# Minibinder design against UPF0235 protein DRN01_01030 from Thermoplasmata

Target sequence: MTNVDDSIGESMEGVTLKIHVSTNSKKNLFPAGYDEWRKSIEIHVTQPPQDNKANKEIIQIISNFFNTKTENVKIISGKSSREKRIMVLSMSKKEVIDKLRGAFDELQ

Starting binder: HEELIRKFKIFLAVYFQAIKESPDSAEDIFDLFILELEIFFEQNGMSSKEMVSKLKKEFKEEAAKYPGKQKAVLRQVLKTAYKLFLEMLQ

This is the structural model for those sequences.
């Protein structure tokens, strides 16, 4: 059972996610798992970490997963860190949790 | 233009809050803001080139004048971004 709720917060502007990033991966994958120690949703990106390459790919991957525009996905902390906080605008916490739990069920 | 202004205000509010709550440096928050600004403009069919140039110049110059107060400088830069955005829509 995944405690994904611990990685998800609400704000006035949208829903926040804590993520842990693995760069230089063989393929893009989100969610790629859940880290219980970090309370973070794992994401795999193929791009390297430098020059916002991974950051741009993260934005694209997450926007595709939630079926929303890239302008609705904001990296709010962790520019150079593998631990990042992402805000997804225009979605409820329930919608986000339901979608993530569905994806985690498919991983098993 | 009213919906676009509303969307831009929400975008700015995200980064005003990041300045308050993020452990990141002002420079790192600024770099994230610029990345997301470029995405916002691209998604709305607008060129960000001139605004990005002005904001980078302002942040660099003001941060040099006020070392140790870079988050206050960044708040000023966000206010400048709003002003410049409204000017672009006129």
């Amino acid at each position: 059972m995944t405690n994904v709720d611990d990685s998800i917060g609400e704000s006035m502007e949208g829903v926040t996610l804590k993520i842990h990033v693995s760069t230089n991966s063989k393929k893009n994958l989100f969610p790629a798992g859940y880290d219980e120690w970090r309370k973070s949703i794992e994401i795999h990106v193929t791009q390297p970490p430098q020059d916002n390459k991974a950051n741009k790919e993260i934005i694209q991957i997450i926007s595709n997963f939630f079926n929303t525009k890239t302008e609705n996905v904001k990296i709010i902390s962790g520019k150079s860190s593998r631990e990042k906080r992402i805000m997804v605008l225009s979605m409820s916490k329930k919608e986000v949790i339901d979608k993530l739990r569905g994806a985690f069920d498919e991983l098993q | 233009h009213e919906e676009l202004i509303r969307k831009f205000k929400i975008f700015l509010a995200v980064y005003f809050q990041a300045i308050k709550e993020s452990p990141d440096s002002a420079e790192d928050i600024f770099d994230l803001f610029i990345l997301e600004l470029e995405i916002f403009f691209e998604q709305n069919g607008m060129s960000s080139k001139e605004m990005v140039s002005k904001l980078k110049k302002e942040f660099k110059e003001e941060a040099a004048k006020y070392p140790g107060k870079q988050k206050a400088v960044l708040r000023q830069v966000l206010k400048t971004a709003y002003k410049l955005f409204l000017e672009m829509l006129q």

Every structure and outcome described here is computed, and none rests on a binding measurement.

## The central faces of the binder helices

The first variant is V14M+D31Q. In binder helix 1, V14 rests against target E13, K74 and M87, while D31 in helix 2 forms a salt bridge with target K79. The variant ranks far lower than the starting design, which remains the template. No reliable binding mode emerges. Methionine may be too long for the valine site, or the lost charge pairing may matter.

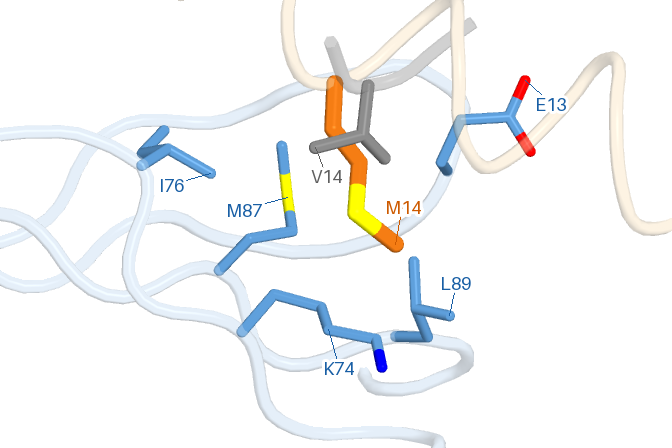
V14M is shown near target E13, K74 and M87, with the old side chain gray, the new one orange and target residues blue. Here and below, any dashes link polar atoms that lie close in one sampled model; the text goes by what most predictions agree on, which may be fewer bonds.

L35D+Q43N alters helix 2, where L35 lies against target N52 and K56, and Q43 hydrogen-bonds to target T70 and touches E71. The modelled interface deteriorates. D35 pairs with target K79, but binder D28 loses its contact with that lysine and D31 its salt bridge, while N43 finds no lasting partner. The new acid probably just competes for K79 at the cost of leucine's packing.

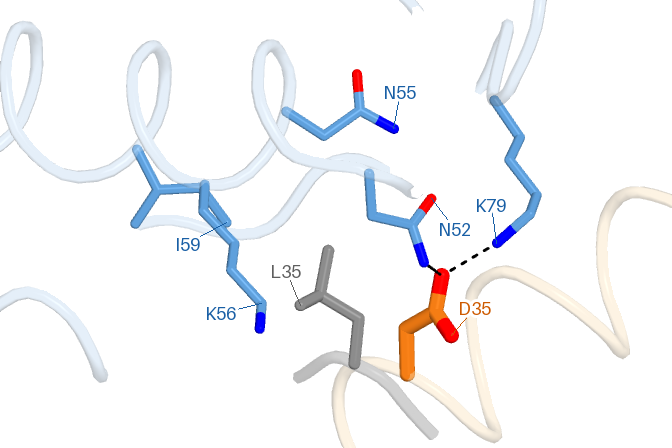
L35D is shown with target N52, K56 and K79.

V14A+D28V shortens the valine beside target E13, K74 and M87 and removes a helix 2 acid that touches target K79. This is predicted to diminish binding greatly, and the binder cannot be placed with confidence. Larger and smaller residues at 14 have now both fared badly, suggesting a close fit for valine, although each comes with the loss of an acid near K79.

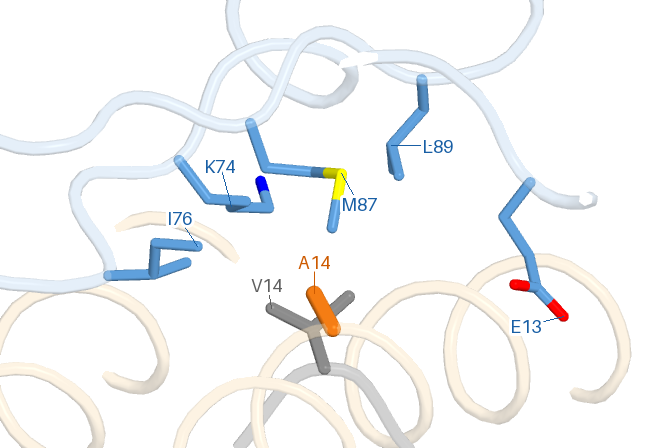
V14A is shown with target E13, K74 and M87.

L32Q+I39Q replaces two hydrophobic residues of helix 2: L32 covers target I75, S77 and K79, and I39 meets target I59 and T70. The variant ranks far lower, with no dependable docking arrangement. Polar amides are likely poor substitutes against the target's isoleucines.

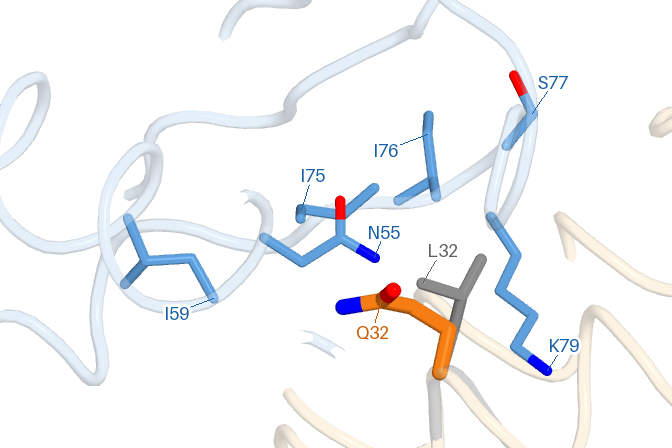
L32Q is superimposed on the template complex beside target I75, S77 and K79.

## Around target K74 and its strand

In I10T+F11T, threonines replace helix 1 residues that lean on target E13 and K74, respectively. The modelled interface improves, and this variant becomes the template. T10 only grazes target E13 and L89, while T11 keeps contact with K74 and adds a hydrogen bond to it. Binder L32 also reaches target I76, though E36 loses a hydrogen bond to the target I75 backbone. A small hydroxyl plausibly suits the lysine better than a phenyl ring, but either replacement could contribute.

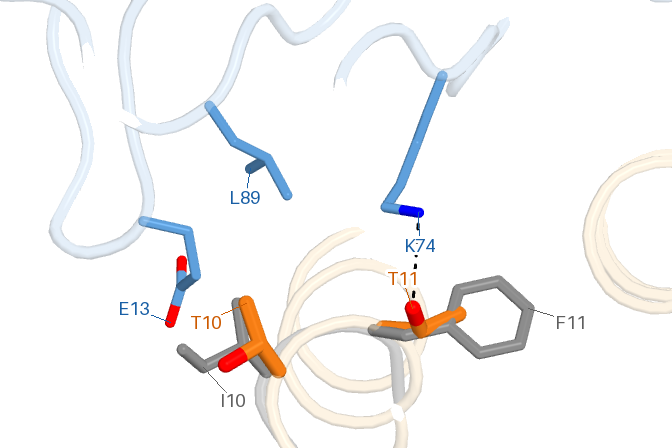
I10T+F11T is shown with target E13, K74 and L89.

L32R+E36Y changes the leucine spanning target I75, I76, S77 and K79, and the glutamate salt-bridged to target K74. The pair is expected to reduce affinity sharply, and the prediction settles on no trustworthy complex. Arginine would bring positive charge to a partly hydrophobic patch beside K79, and tyrosine may crowd K74.

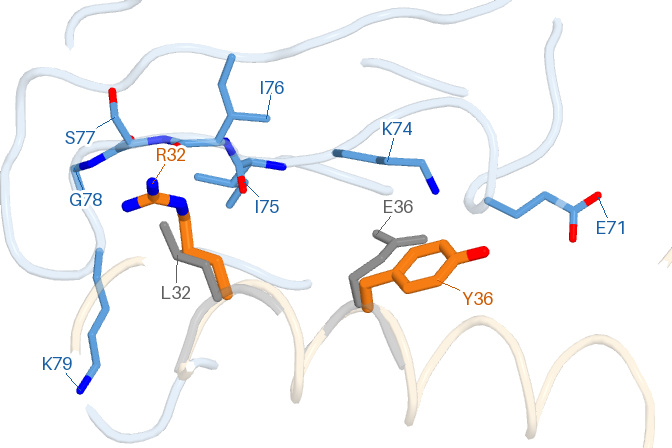
L32R+E36Y is superimposed on the template complex beside target K74, I75, I76 and K79.

L35Q+I39L revisits the helix 2 residues facing target N52 and K56 (L35) and I59 and T70 (I39). The variant falls far below the template in rank. The binder docks differently, with Q35 against target L89 and L39 against target E13. The original side chains may help fix the orientation of the helix.

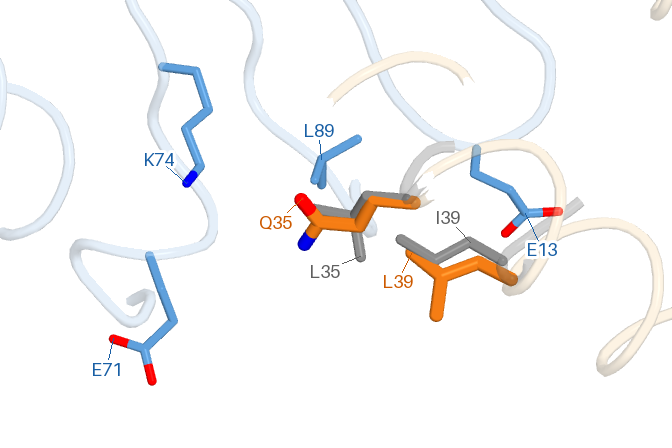
L35Q+I39L is shown with target E13, E71, K74 and L89.

T11R+S22E replaces the threonine hydrogen-bonded to target K74 and a loop serine that skims target I76 and S77. The modelled interface deteriorates severely. New bonds do form: R11 hydrogen-bonds to target N72 and the E71 backbone, and E22 bonds to target S77 and pairs with R85. However, R11 sits close to the similarly charged K74, and binder L32 and L35 lose touch with target I76 and N52. Repulsion and looser packing may outweigh the additions.

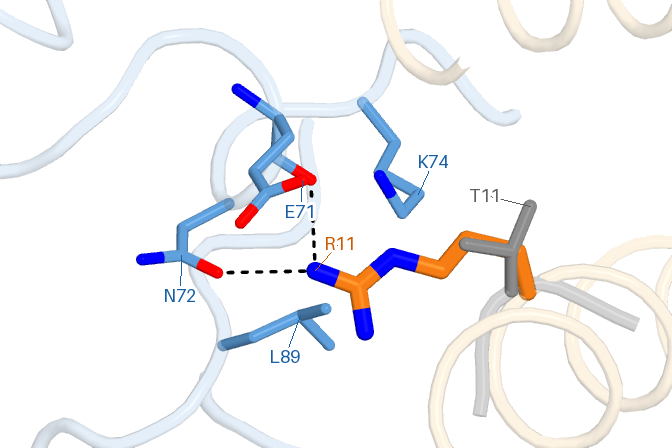
T11R is shown with target E71, N72 and K74.

Y15N+L32M changes the helix 1 tyrosine that hydrogen-bonds to the target I75 backbone, along with the leucine lying over target I75, I76, S77 and K79. A large drop in affinity is predicted. N15 has no persistent contact, M32 retains only I75 and K79, and binder E36 loses its salt bridge to target K74. Asparagine is probably too short to reach the strand, and methionine seems to cover it less fully.

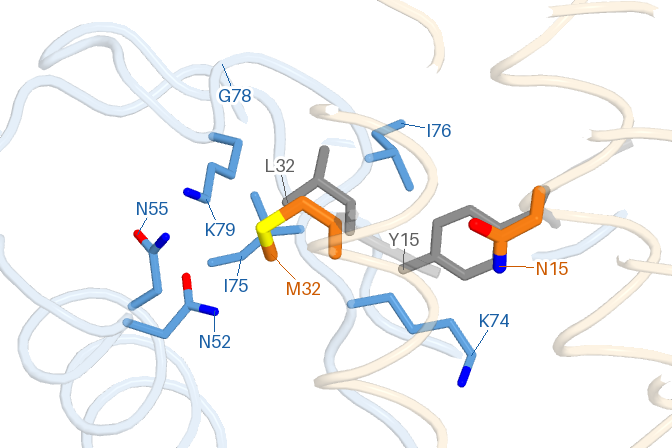
Y15N+L32M is shown with target K74, I75, I76 and K79.

## The end of helix 2 and its neighbors

A18V+Q43N enlarges a helix 1 alanine at the fringe of target I76 and shortens the glutamine hydrogen-bonded to target T70. The ranking is essentially unchanged, so the template stays. V18 settles against I76 and N43 keeps the T70 bond, while binder A13 loses contact with target E13. Asparagine appears tolerable here, which hints that L35D was the costlier half of L35D+Q43N, although the templates differ.

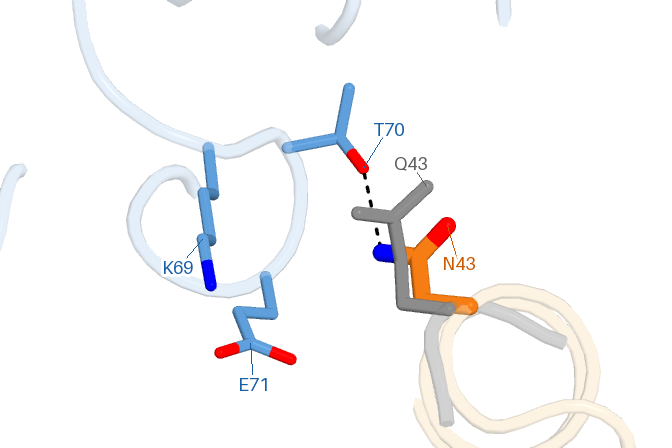
Q43N is shown with target K69, T70 and E71.

E36S+N44H replaces the helix 2 glutamate salt-bridged to target K74 and the asparagine hydrogen-bonded to target E71. The combination is predicted to boost binding and becomes the template. S36 hydrogen-bonds to K74, and H44 both bonds to E71 and lies against it. Elsewhere, binder T10 gains packing with target L89, Y15 with K74, and L35 with I59. The small serine may let the helices sit more snugly, compensating for the salt bridge.

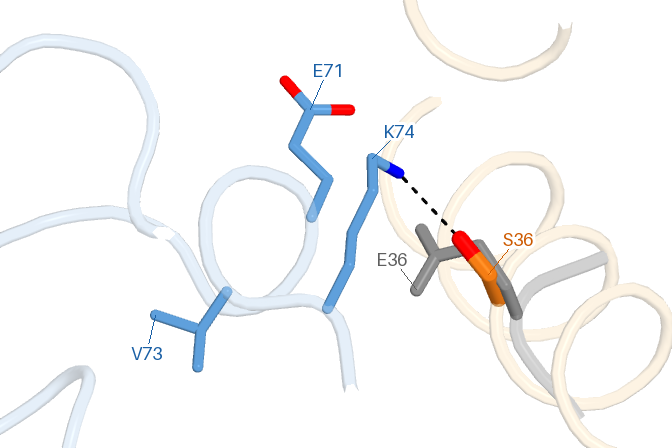
E36S is shown with target E71, V73 and K74.

T11N+Q43Y changes the threonine bonded to target K74 and the glutamine that bonds to target T70 and touches E71. This variant ranks lower. N11 preserves the K74 contacts, whereas Y43 rests on target K69 and E71 without the T70 hydrogen bond. That loss is a plausible cause, though an effect of T11N cannot be excluded.

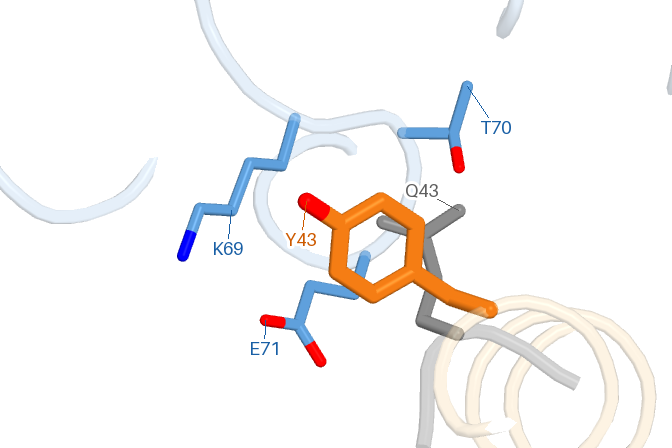
Q43Y is shown with target K69, T70 and E71.

Y15R+I39L replaces the tyrosine that touches target K74 and I76 and bonds to the I75 backbone, plus the isoleucine against target I59 and T70. Affinity is expected to fall steeply, and no credible bound position is found. Arginine could repel K74. I39L has also appeared in another poor variant, so isoleucine's branching may matter as well as its hydrophobicity.

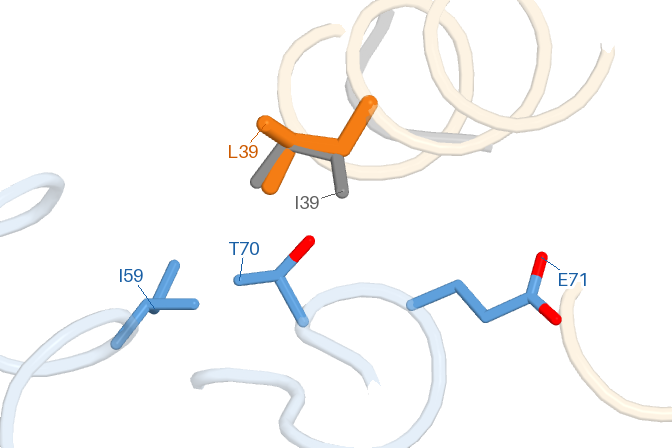
I39L is superimposed on the template complex beside target I59, T70 and E71.

H44N+G68D restores asparagine in place of the histidine that bonds to and rests on target E71, and changes a binder glycine with no regular target contact. The modelled interface holds about level, and the template is retained. N44 keeps the hydrogen bond, and D68 stays clear of the target. Histidine's extra packing seems dispensable, pointing tentatively to E36S as the source of the earlier gain.

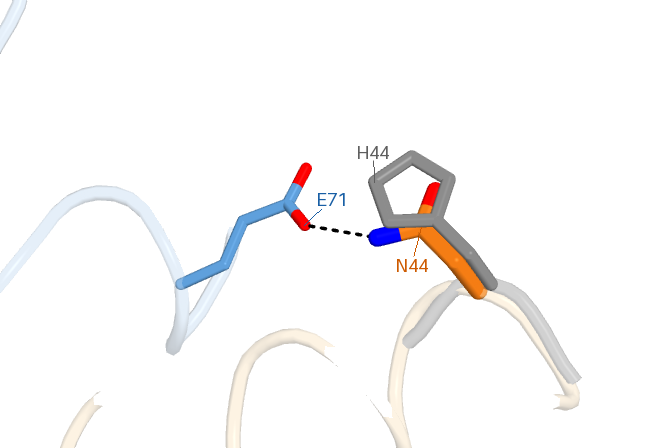
H44N is shown with target E71.

## The connecting loop and helix 2

E21R+D24P changes a helix 1 glutamate without a stable target partner and the loop aspartate that touches target S77 and hydrogen-bonds to the G78 backbone. The variant ranks much lower. Neither new residue engages the target, and the binder shifts: V14 and Y15 lose their packing with target K74, and Q43 its bond to target T70. Proline lacks a polar side chain and restricts the backbone, so it may release a loop anchor.

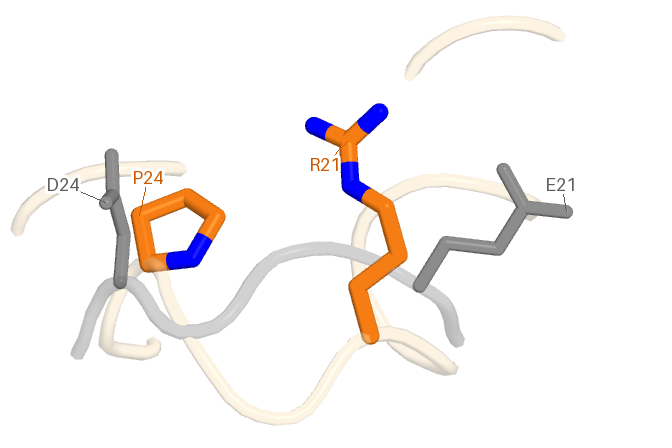
E21R+D24P is shown with no target residue near enough to be drawn.

S36M+I39T replaces the serine bonded to target K74 and the isoleucine against target I59 and T70. It is predicted to diminish binding markedly. M36 touches I59 and K74 without a hydrogen bond, while T39 leaves I59 and only brushes T70. Binder T10 and H44 also lose packing with target L89 and E71. Methionine's bulk apparently cannot make up for the lost polar bond and isoleucine contact.

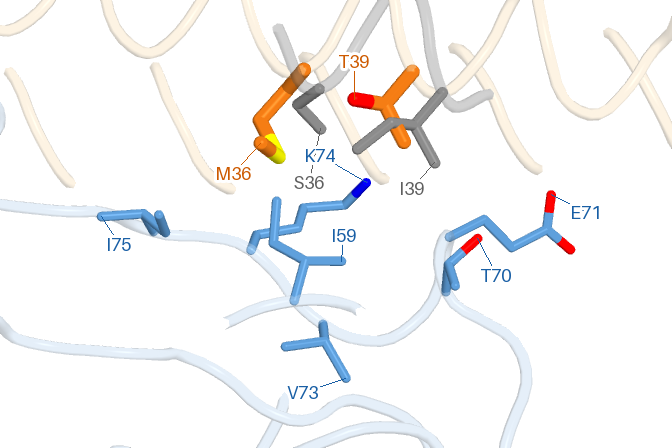
S36M+I39T is shown with target I59, T70 and K74.

S22Q+D24E lengthens two loop residues: S22, in light contact with target I76 and S77, and D24, which touches S77 and bonds to the G78 backbone. Predicted binding is about the same, and the template stands. Both new residues reproduce the old contacts, suggesting that the loop accepts extra length when its polar bond survives.

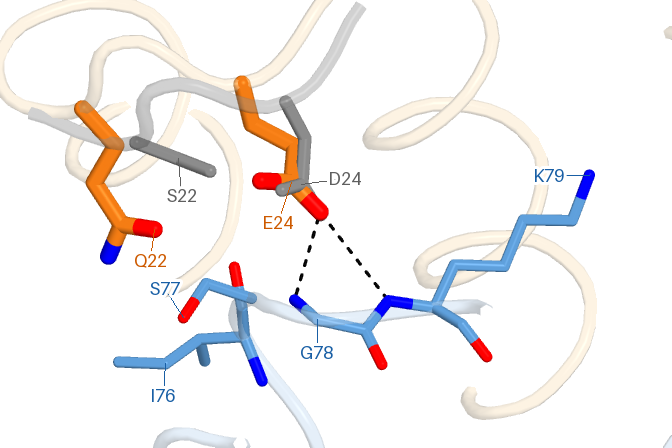
S22Q+D24E is shown with target I76, S77 and G78.

## What the target favors

The best design carries I10T+F11T+E36S+N44H. It ranks far higher than the starting binder, and its interface is predicted with confidence.

Final binder: HEELIRKFKTTLAVYFQAIKESPDSAEDIFDLFILSLEIFFEQHGMSSKEMVSKLKKEFKEEAAKYPGKQKAVLRQVLKTAYKLFLEMLQ

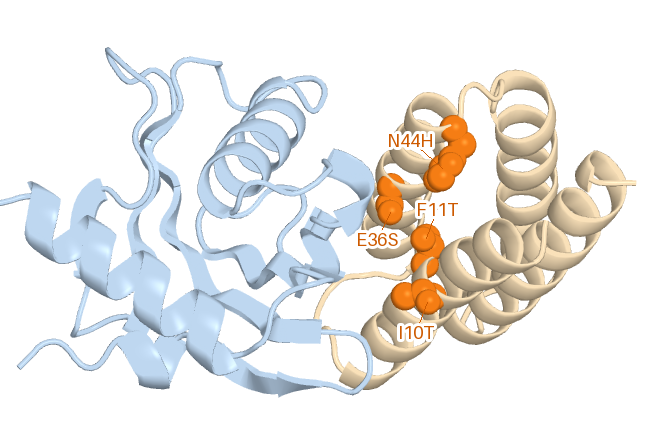
The whole final complex is shown with the target pale blue, the binder pale orange and side chains that differ from the start as orange spheres.

Because replacements come in pairs, preferences at single positions remain inferences. The predictions favor keeping a hydrophobic core on the binder: V14 beside target E13 and K74, L32 over target I75 and I76, and L35 and I39 against target I59. Binder Y15 adds packing and a hydrogen bond to the target strand's backbone. Every variant that alters one of these residues ranks lower, even with substitutes as similar as methionine at 32 or leucine at 39.

Around target K74, the predictions favor small hydroxyl residues, threonine at binder position 11 and serine at 36, with threonine at 10 alongside. At the edges, they support keeping binder D28 and D31 near target K79, aspartate or glutamate at 24 for the target G78 backbone, an amide at 43 for target T70, and histidine or asparagine at 44 for target E71.

They disfavor arginine near target K74 or K79, methionine or tyrosine at binder position 36, proline at 24, and polar replacements in the core. In these models, a new salt bridge does not rescue a variant that gives up established packing.